Binder mutations against a polymerase nucleotidyl transferase domain-containing protein

The binder covers a largely nonpolar helix face, together with a neighbouring strand and a rim of polar and charged side chains. This surface belongs to a polymerase nucleotidyl transferase domain-containing protein from Actinomycetes.

Target sequence, possibly a single domain of the protein: MTTDPTTSEALRARIAERRDEIEVVLRRYGATNLRLFGSVARGTATHQSDIDLMVDLSPSADNELLRVAGLTEELGDLLGTGVDVVAPTLLRETVSATAMSDAISV

Starting minibinder, 86 residues: SLFDVLEDVAAEFRASKKFTFSFDGNTAIVDFKSGVTVEFEPDKDDPSFMNIIIIDPDGNEEVVRFPGTEGLQRELFRQVLKVYAQ

A model of the two together, with the target as the first chain:
């Protein structure tokens, strides 16, 4: 895998350009506090990298696994690339300190 | 098909060795080392829908019905593995 800082910049720009559309999707799933982490946040993404996104989920009667799965699918379609959505409330014990320290609000 | 989608996703996670994956008729069954069992099956009344049945080690069940598109089947199964195959 070849790292390319301009790839990370391009992916961040795509998120920014479509931020209003992303917000509509987030609100539909009760998600807030969108953060970018992983290789895109560190500036080491390749053209094969997924975009790693973190959200907080508001309380809801809807199943959290389904909400995260739906977010992943809809944001991937919207951004035209692979997306991996994480919610710390589902993975509290397994969310790495590195992921939390990398996180950048977007 | 359901079998193809779920087998592809399961293959991504089999190295973890934290779950076993099998089929019983039209039901996919995942048994996790934690004692959680998750079952995926077509909805009996409307085959365009799927059900997940999450069974905790104490036997409590949660049933989640969802639109059975291939994308959502794949992503929901991936999320199940991410959460329970820790």
């Amino acid at each position: 895998m070849t790292t390319d800082p301009t790839t990370s910049e391009a992916l961040r720009a795509r998120i920014a350009e479509r931020r209003d559309e992303i917000e509509v999707v987030l609100r539909r799933y009760g998600a807030t506090n969108l953060r970018l982490f992983g290789s895109v946040a560190r500036g080491t993404a390749t053209h094969q990298s997924d975009i790693d996104l973190m959200v907080d989920l508001s309380p809801s009667a809807d199943n959290e696994l389904l909400r995260v799965a739906g977010l992943t699918e809809e944001l991937g379609d919207l951004l035209g690339t692979g997306v991996d959505v994480v919610a710390p409330t589902l993975l509290r014990e397994t969310v790495s300190a590195t992921a939390m320290s990398d996180a950048i609000s977007v | 098909s359901l079998f193809d989608v779920l087998e592809d996703v399961a293959a991504e996670f089999r190295a973890s060795k934290k779950f076993t994956f099998s089929f019983d008729g039209n039901t996919a069954i995942v048994d996790f080392k934690s004692g959680v069992t998750v079952e995926f099956e077509p909805d009996k009344d409307d085959p365009s829908f799927m059900n997940i049945i999450i069974i905790d080690p104490d036997g409590n069940e949660e049933v989640v019905r969802f639109p059975g598109t291939e994308g959502l089947q794949r992503e929901l199964f991936r999320q199940v593995l991410k959460v329970y195959a820790q």

The target helix presents L65, L66, V68, A69, T72 and E73, with N63 in the preceding loop and D84 on the strand. The binder meets them with its second helix and fifth strand. Every structure and binding outcome here is a computed prediction, and nothing has been measured. Each mutant is built on the running best and compared with it, and mutations always refer to the binder.

1. Q: Binder L2, in the first helix, and S48, in a loop, make no lasting contact with the target. Gain, loss or no change from L2R/S48D? A: A predicted gain, and this mutant becomes the running best. Neither R2 nor D48 engages the target, so the contacts do not explain the improvement.

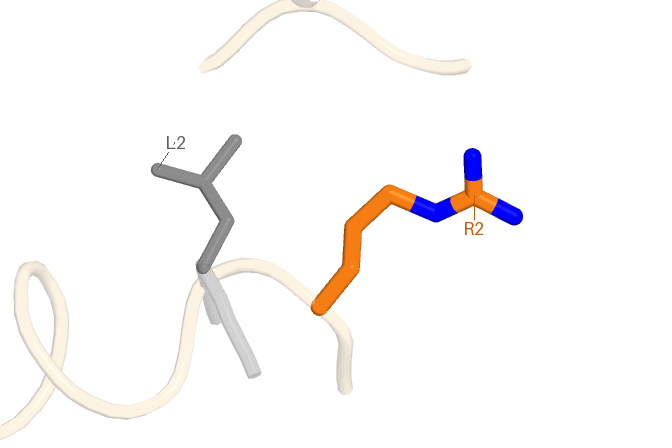
L2R, with the old binder laid onto the new pose, the old side chain gray and the new one orange; target residues, blue in close-ups, are too distant to appear. These views use one predicted model apiece and draw its polar contacts as dashes; only those that persist from model to model count as bonds in the text.

2. Q: Binder L76, in the second helix, rests against target L65, L66 and A69. Is L76A an upgrade over the running best for binding? A: No, it is a large predicted downgrade and is dropped. The binder can no longer be placed reliably on the target. Alanine is probably too short to fill this hydrophobic patch.

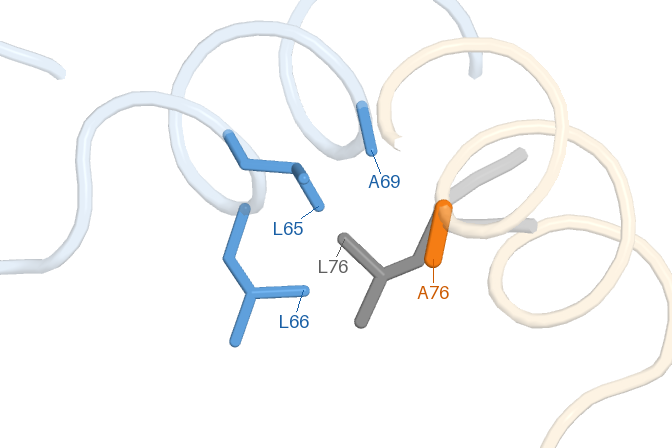
L76A beside target L65, L66 and A69.

3. Q: In the binder's second helix, K82 forms a salt bridge with target D84, and V83 touches target L65. If K82R/V83I were adopted, would it be worth keeping? A: No, predicted binding declines sharply. R82 keeps the salt bridge and reaches target V86, while I83 trades target L65 for L90 and makes a backbone hydrogen bond to target R92. Binder Q79 shifts from target A69 to L65, and binder E75 comes close to target D84. A shifted helix that brings these negative charges together may explain the loss.

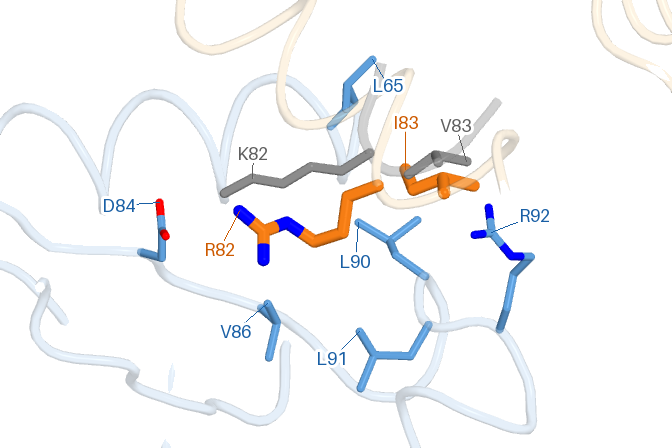
K82R/V83I with target L65, D84, V86, L90, L91 and R92.

4. Q: Binder I52, in the fourth strand, has no steady partner on the target. How does I52M affect recognition of the target? A: Predicted recognition improves, and I52M joins the running best. M52 only grazes target N63. The flexible methionine may settle better beside the binding face, but so faint a contact is not a full explanation.

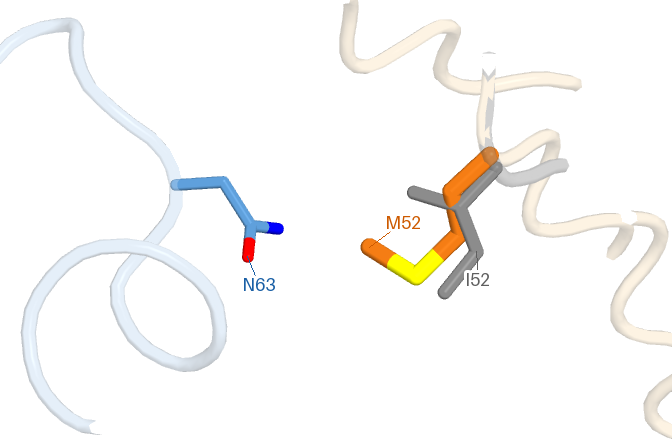
I52M near target N63.

5. Q: Suppose L76I replaces the leucine lying against target L65, L66 and A69. What happens to binding? A: It is predicted to weaken, so leucine stays. I76 touches the same residues, and binder Q79 even gains a hydrogen bond to the backbone of target V85. The contacts do not account for the loss, though isoleucine branches nearer the backbone and may suit the helix or the patch less well.

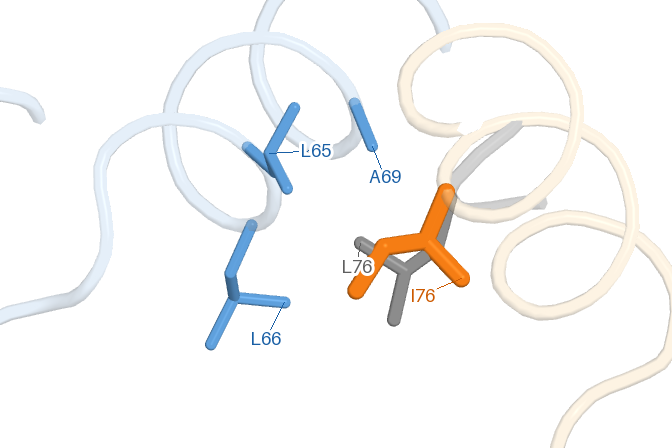
L76I with target L65, L66 and A69.

6. Q: Binder E62, in the fifth strand, hydrogen-bonds to target N63, and binder T69, in a loop, brushes target E73. Gain, loss or no change from E62H/T69M? A: A large predicted loss, and both mutations are discarded. No dependable bound arrangement emerges. Disrupting the hydrogen bond to N63 is a plausible cause, but the effect of T69M cannot be separated from it.

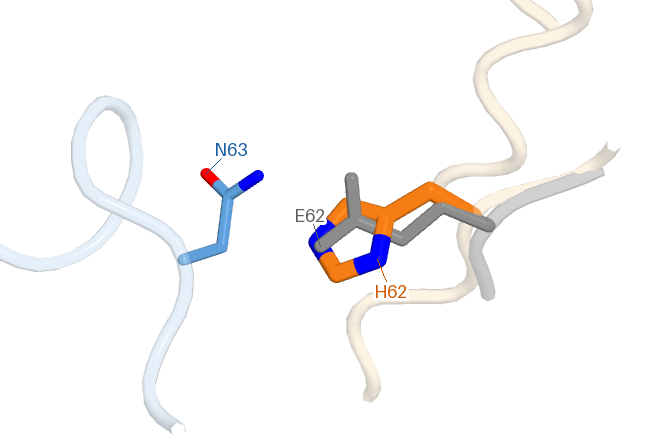
E62H near target N63, with the mutant laid onto the earlier design's pose.

7. Q: Binder F23, in the first strand, and D48, in a loop, have no persistent target contacts. Is F23I/D48S an upgrade over the running best? A: No, it is predicted to be a sideways move and is not kept. The new residues also stay off the target. Restoring serine at little apparent cost hints that D48 is dispensable, although F23I could mask its effect.

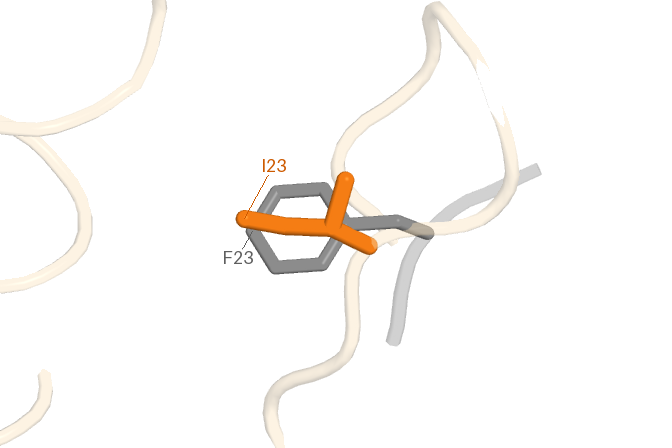
F23I, with no target residue near enough to draw.

8. Q: V5 and E7, in the binder's first helix, do not engage the target. Would V5Y/E7K be worth keeping for binding purposes? A: Not especially; predicted binding barely changes, and the running best stands. Y5 and K7 find no target partner either, which probably explains why an added ring and a reversed charge matter so little together.

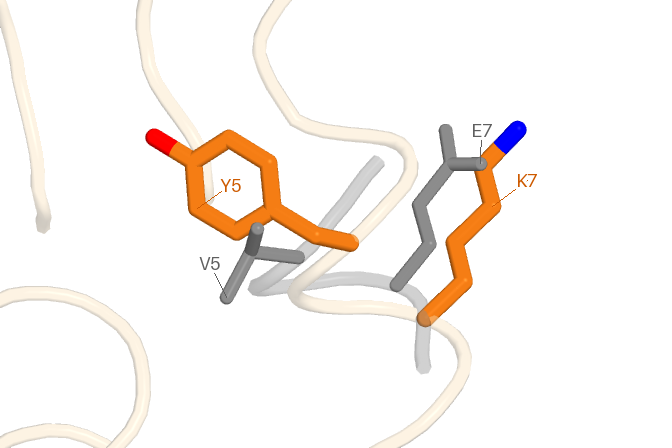
V5Y/E7K, with no target residue within drawing range.

9. Q: Binder K82 pairs with the negative charge of target D84. What does K82R alone do to recognition? A: Predicted recognition looks essentially the same, so lysine remains. R82 preserves the salt bridge and adds contact with target V86 and L91, while binder Q79 hydrogen-bonds to the backbone of target V85. Either positive side chain seems adequate. This points to V83I, alone or in combination with arginine, as the likely problem in mutant 3, though that mutant also lacks I52M.

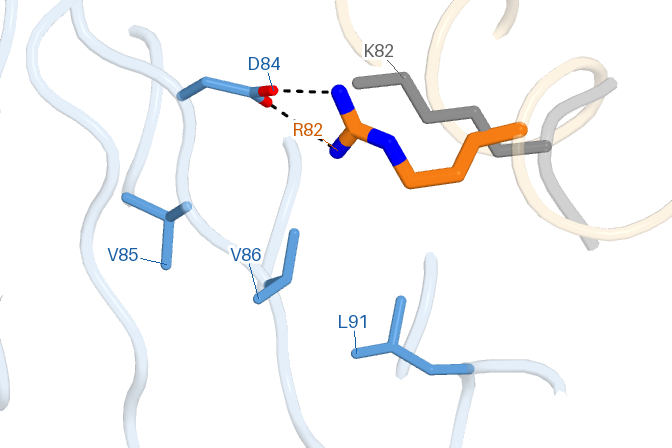
K82R with target D84, V85, V86 and L91.

10. Q: Suppose S16G is introduced into the binder's first helix, where serine makes no regular target contact. What happens to binding? A: Little change is predicted, and the mutation is not carried forward. G16 is also clear of the target. Glycine can loosen a helix, but any such effect seems not to reach the interface.

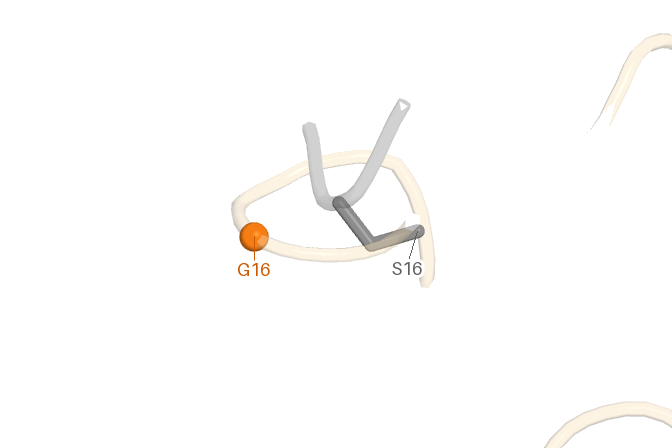
S16G, with no target residue close enough to show.

11. Q: In the binder's second helix, L76 sits against target L65, L66 and A69, while V80 just reaches L65. Gain, loss or no change from L76F/V80M? A: A large predicted loss, leaving the running best unchanged. The binder's position on the target becomes uncertain. Both replacements are hydrophobic but larger, so crowding around target L65 is a reasonable guess, with neither mutation singled out.

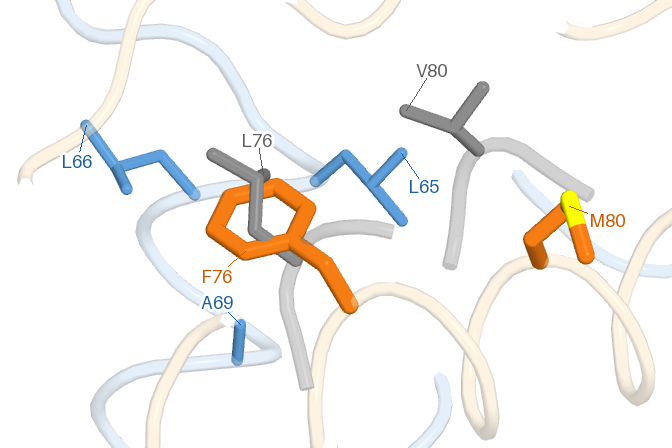
L76F/V80M with target L65, L66 and A69.

12. Q: Binder V64, in the fifth strand, contacts target N63 and L66, and binder L76 covers target L65, L66 and A69. Is V64I/L76A an upgrade? A: No, it is a steep predicted downgrade and is set aside. I64 keeps valine's partners, but A76 loses L65 and only skims L66 and A69. Binder L72 also loses target L66. Given mutant 2, L76A is probably enough to explain the decline, and V64I does not compensate.

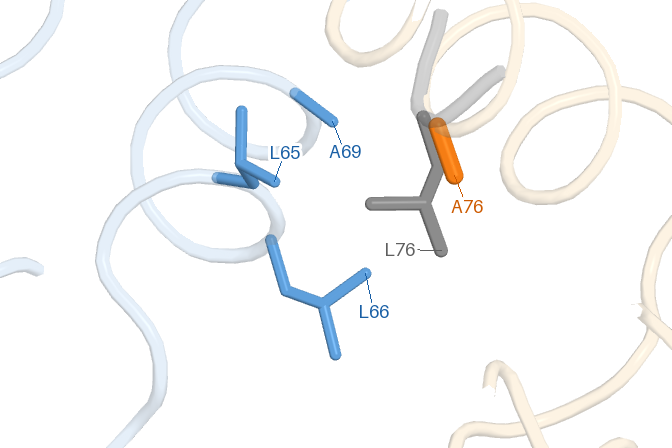
L76A and nearby target residues L65, L66 and A69.

13. Q: If L76P replaced the leucine that meets target L65, L66 and A69, would it be worth keeping? A: No, predicted binding falls greatly. P76 touches L66 and A69 but misses L65. Binder L72 loses target L66 and A69, while binder E75 picks up target E73. Proline lacks the backbone hydrogen-bond donor that a helix uses, so it probably distorts this segment and displaces its neighbours.

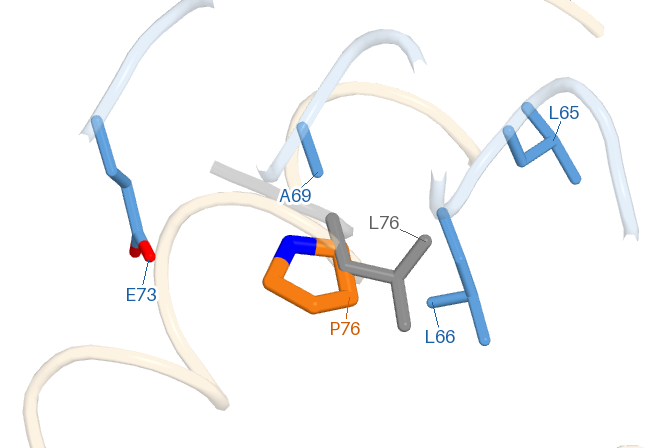
L76P with target L65, L66, A69 and E73.

14. Q: In the running best, binder V83 lies against target L65 and L90, and the terminal Q86 touches and hydrogen-bonds to target R92. How does V83D/Q86W affect recognition? A: Predicted recognition suffers badly, and neither mutation is kept. D83 retains L65 and forms a salt bridge with R92 but loses L90, while W86 leans on R92 without the hydrogen bond. The new charge pair apparently cannot repay those losses and the cost of placing a carboxylate beside leucine.

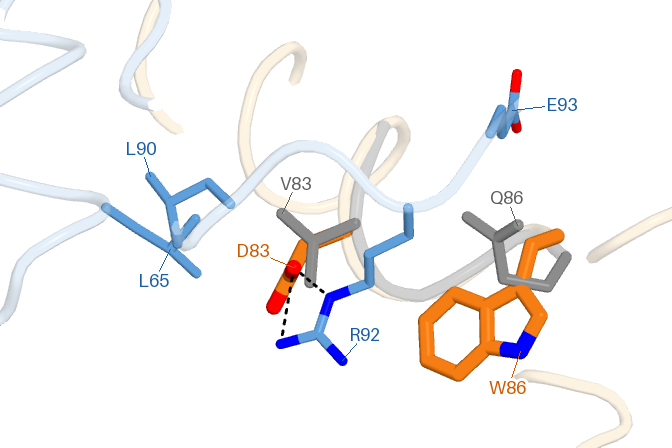
V83D/Q86W with target L65, L90, R92 and E93.

15. Q: Suppose L76R is introduced where leucine contacts target L65, L66 and A69. What happens to binding? A: It is expected to weaken severely, so the running best stands. No reliable complex is predicted. Arginine would bring a long, charged side chain onto a nonpolar patch, where shedding its water is probably too costly.

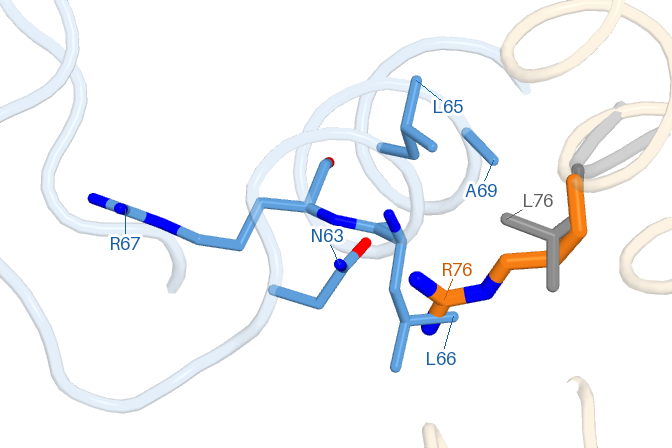
L76R laid onto the earlier design's pose, with target N63, L65, L66, R67 and A69.

16. Q: In the binder's second helix, Q73 has no consistent target contact, and E75 lies against target A69 and T72. Gain, loss or no change from Q73L/E75Q? A: A predicted gain, and this mutant becomes the running best. Q75 keeps those contacts and adds target E73, and binder Q79 hydrogen-bonds to the backbone of target V85. Removing a negative charge may ease the approach to target E73 and D84. Binder L73 stays off the target but could stabilise the helix, so the credit belongs to the pair.

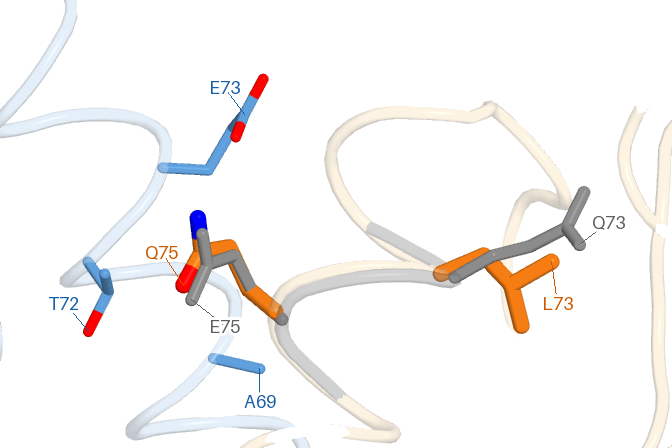
Q73L/E75Q with target A69, T72 and E73.

17. Q: Binder Q75 now touches target A69, T72 and E73, while binder L76 meets target L65, L66 and A69. Is Q75H/L76Q an upgrade? A: No, it is a major predicted downgrade and is rejected. How this mutant would sit on the target is unclear. A polar glutamine probably suits the hydrophobic patch poorly, although histidine may contribute to the loss too.

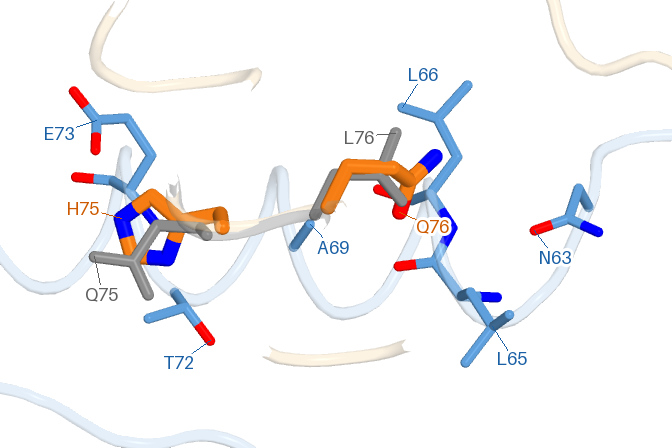
Q75H/L76Q laid onto the earlier design's pose, with target N63, L65, L66, A69, T72 and E73.

18. Q: Binder R65, in the fifth strand, lightly touches target L66, and binder Q75 contacts target A69, T72 and E73. If R65M/Q75Y were adopted, would it be worth keeping? A: No, predicted binding declines steeply. There is no trustworthy pose from which to read new contacts. Tyrosine may be too bulky against the target helix, or losing arginine may unsettle the binder's strand.

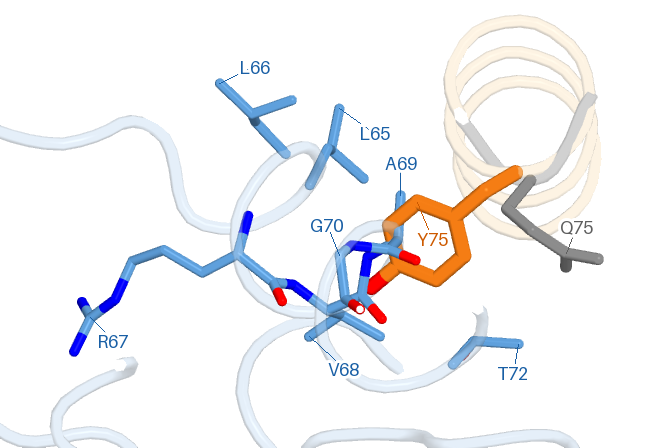
Q75Y laid onto the earlier design's pose, with target L65 through G70 and T72.

The best design overall is mutant 16, which carries L2R/S48D/I52M/Q73L/E75Q. Its predicted binding is far better than that of the starting design, and its interface is modelled with confidence.

Final sequence: SRFDVLEDVAAEFRASKKFTFSFDGNTAIVDFKSGVTVEFEPDKDDPDFMNMIIIDPDGNEEVVRFPGTEGLLRQLFRQVLKVYAQ

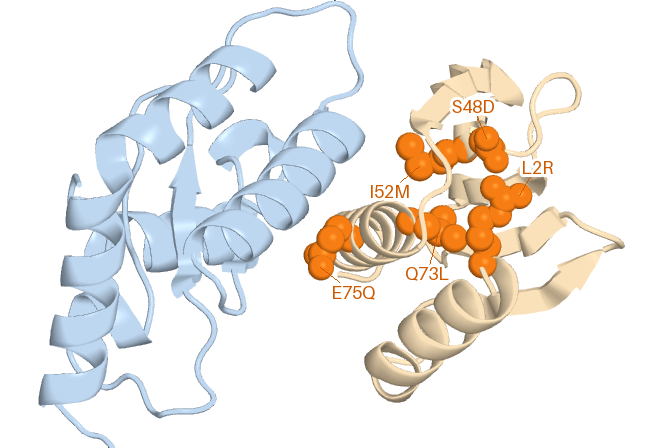
The whole final complex, with the target pale blue, the binder pale orange and side chains that differ from the start shown as orange spheres.

For this target, the predictions favor a closely fitted hydrophobic centre over L65, L66 and A69. Leucine is preferred at binder position 76 over every replacement tried, even isoleucine. Around it, binder V64, F66 and L72 cover target L66, and a compact valine at binder position 83 meets target L65 and L90. The roles of F66 and L72 rest on modelled contacts alone, since neither is mutated.

At the rim, the predictions favor polar partners: binder E62 for target N63, Q79 for the backbone of target V85, and Q86 for target R92. Lysine or arginine serves at binder position 82, opposite target D84. Neutral glutamine is favored at binder position 75, at least alongside binder L73, as is methionine at position 52.

The predictions argue against shrinking binder L76 or replacing it with proline or a charged residue. With less certainty, because the mutations come in pairs, they also disfavor a polar residue at binder position 76, extra bulk at 76 and 80, rings at 62 or 75, and isoleucine or aspartate at 83. An added hydrogen bond or salt bridge is not expected to help if it comes at the expense of the hydrophobic fit.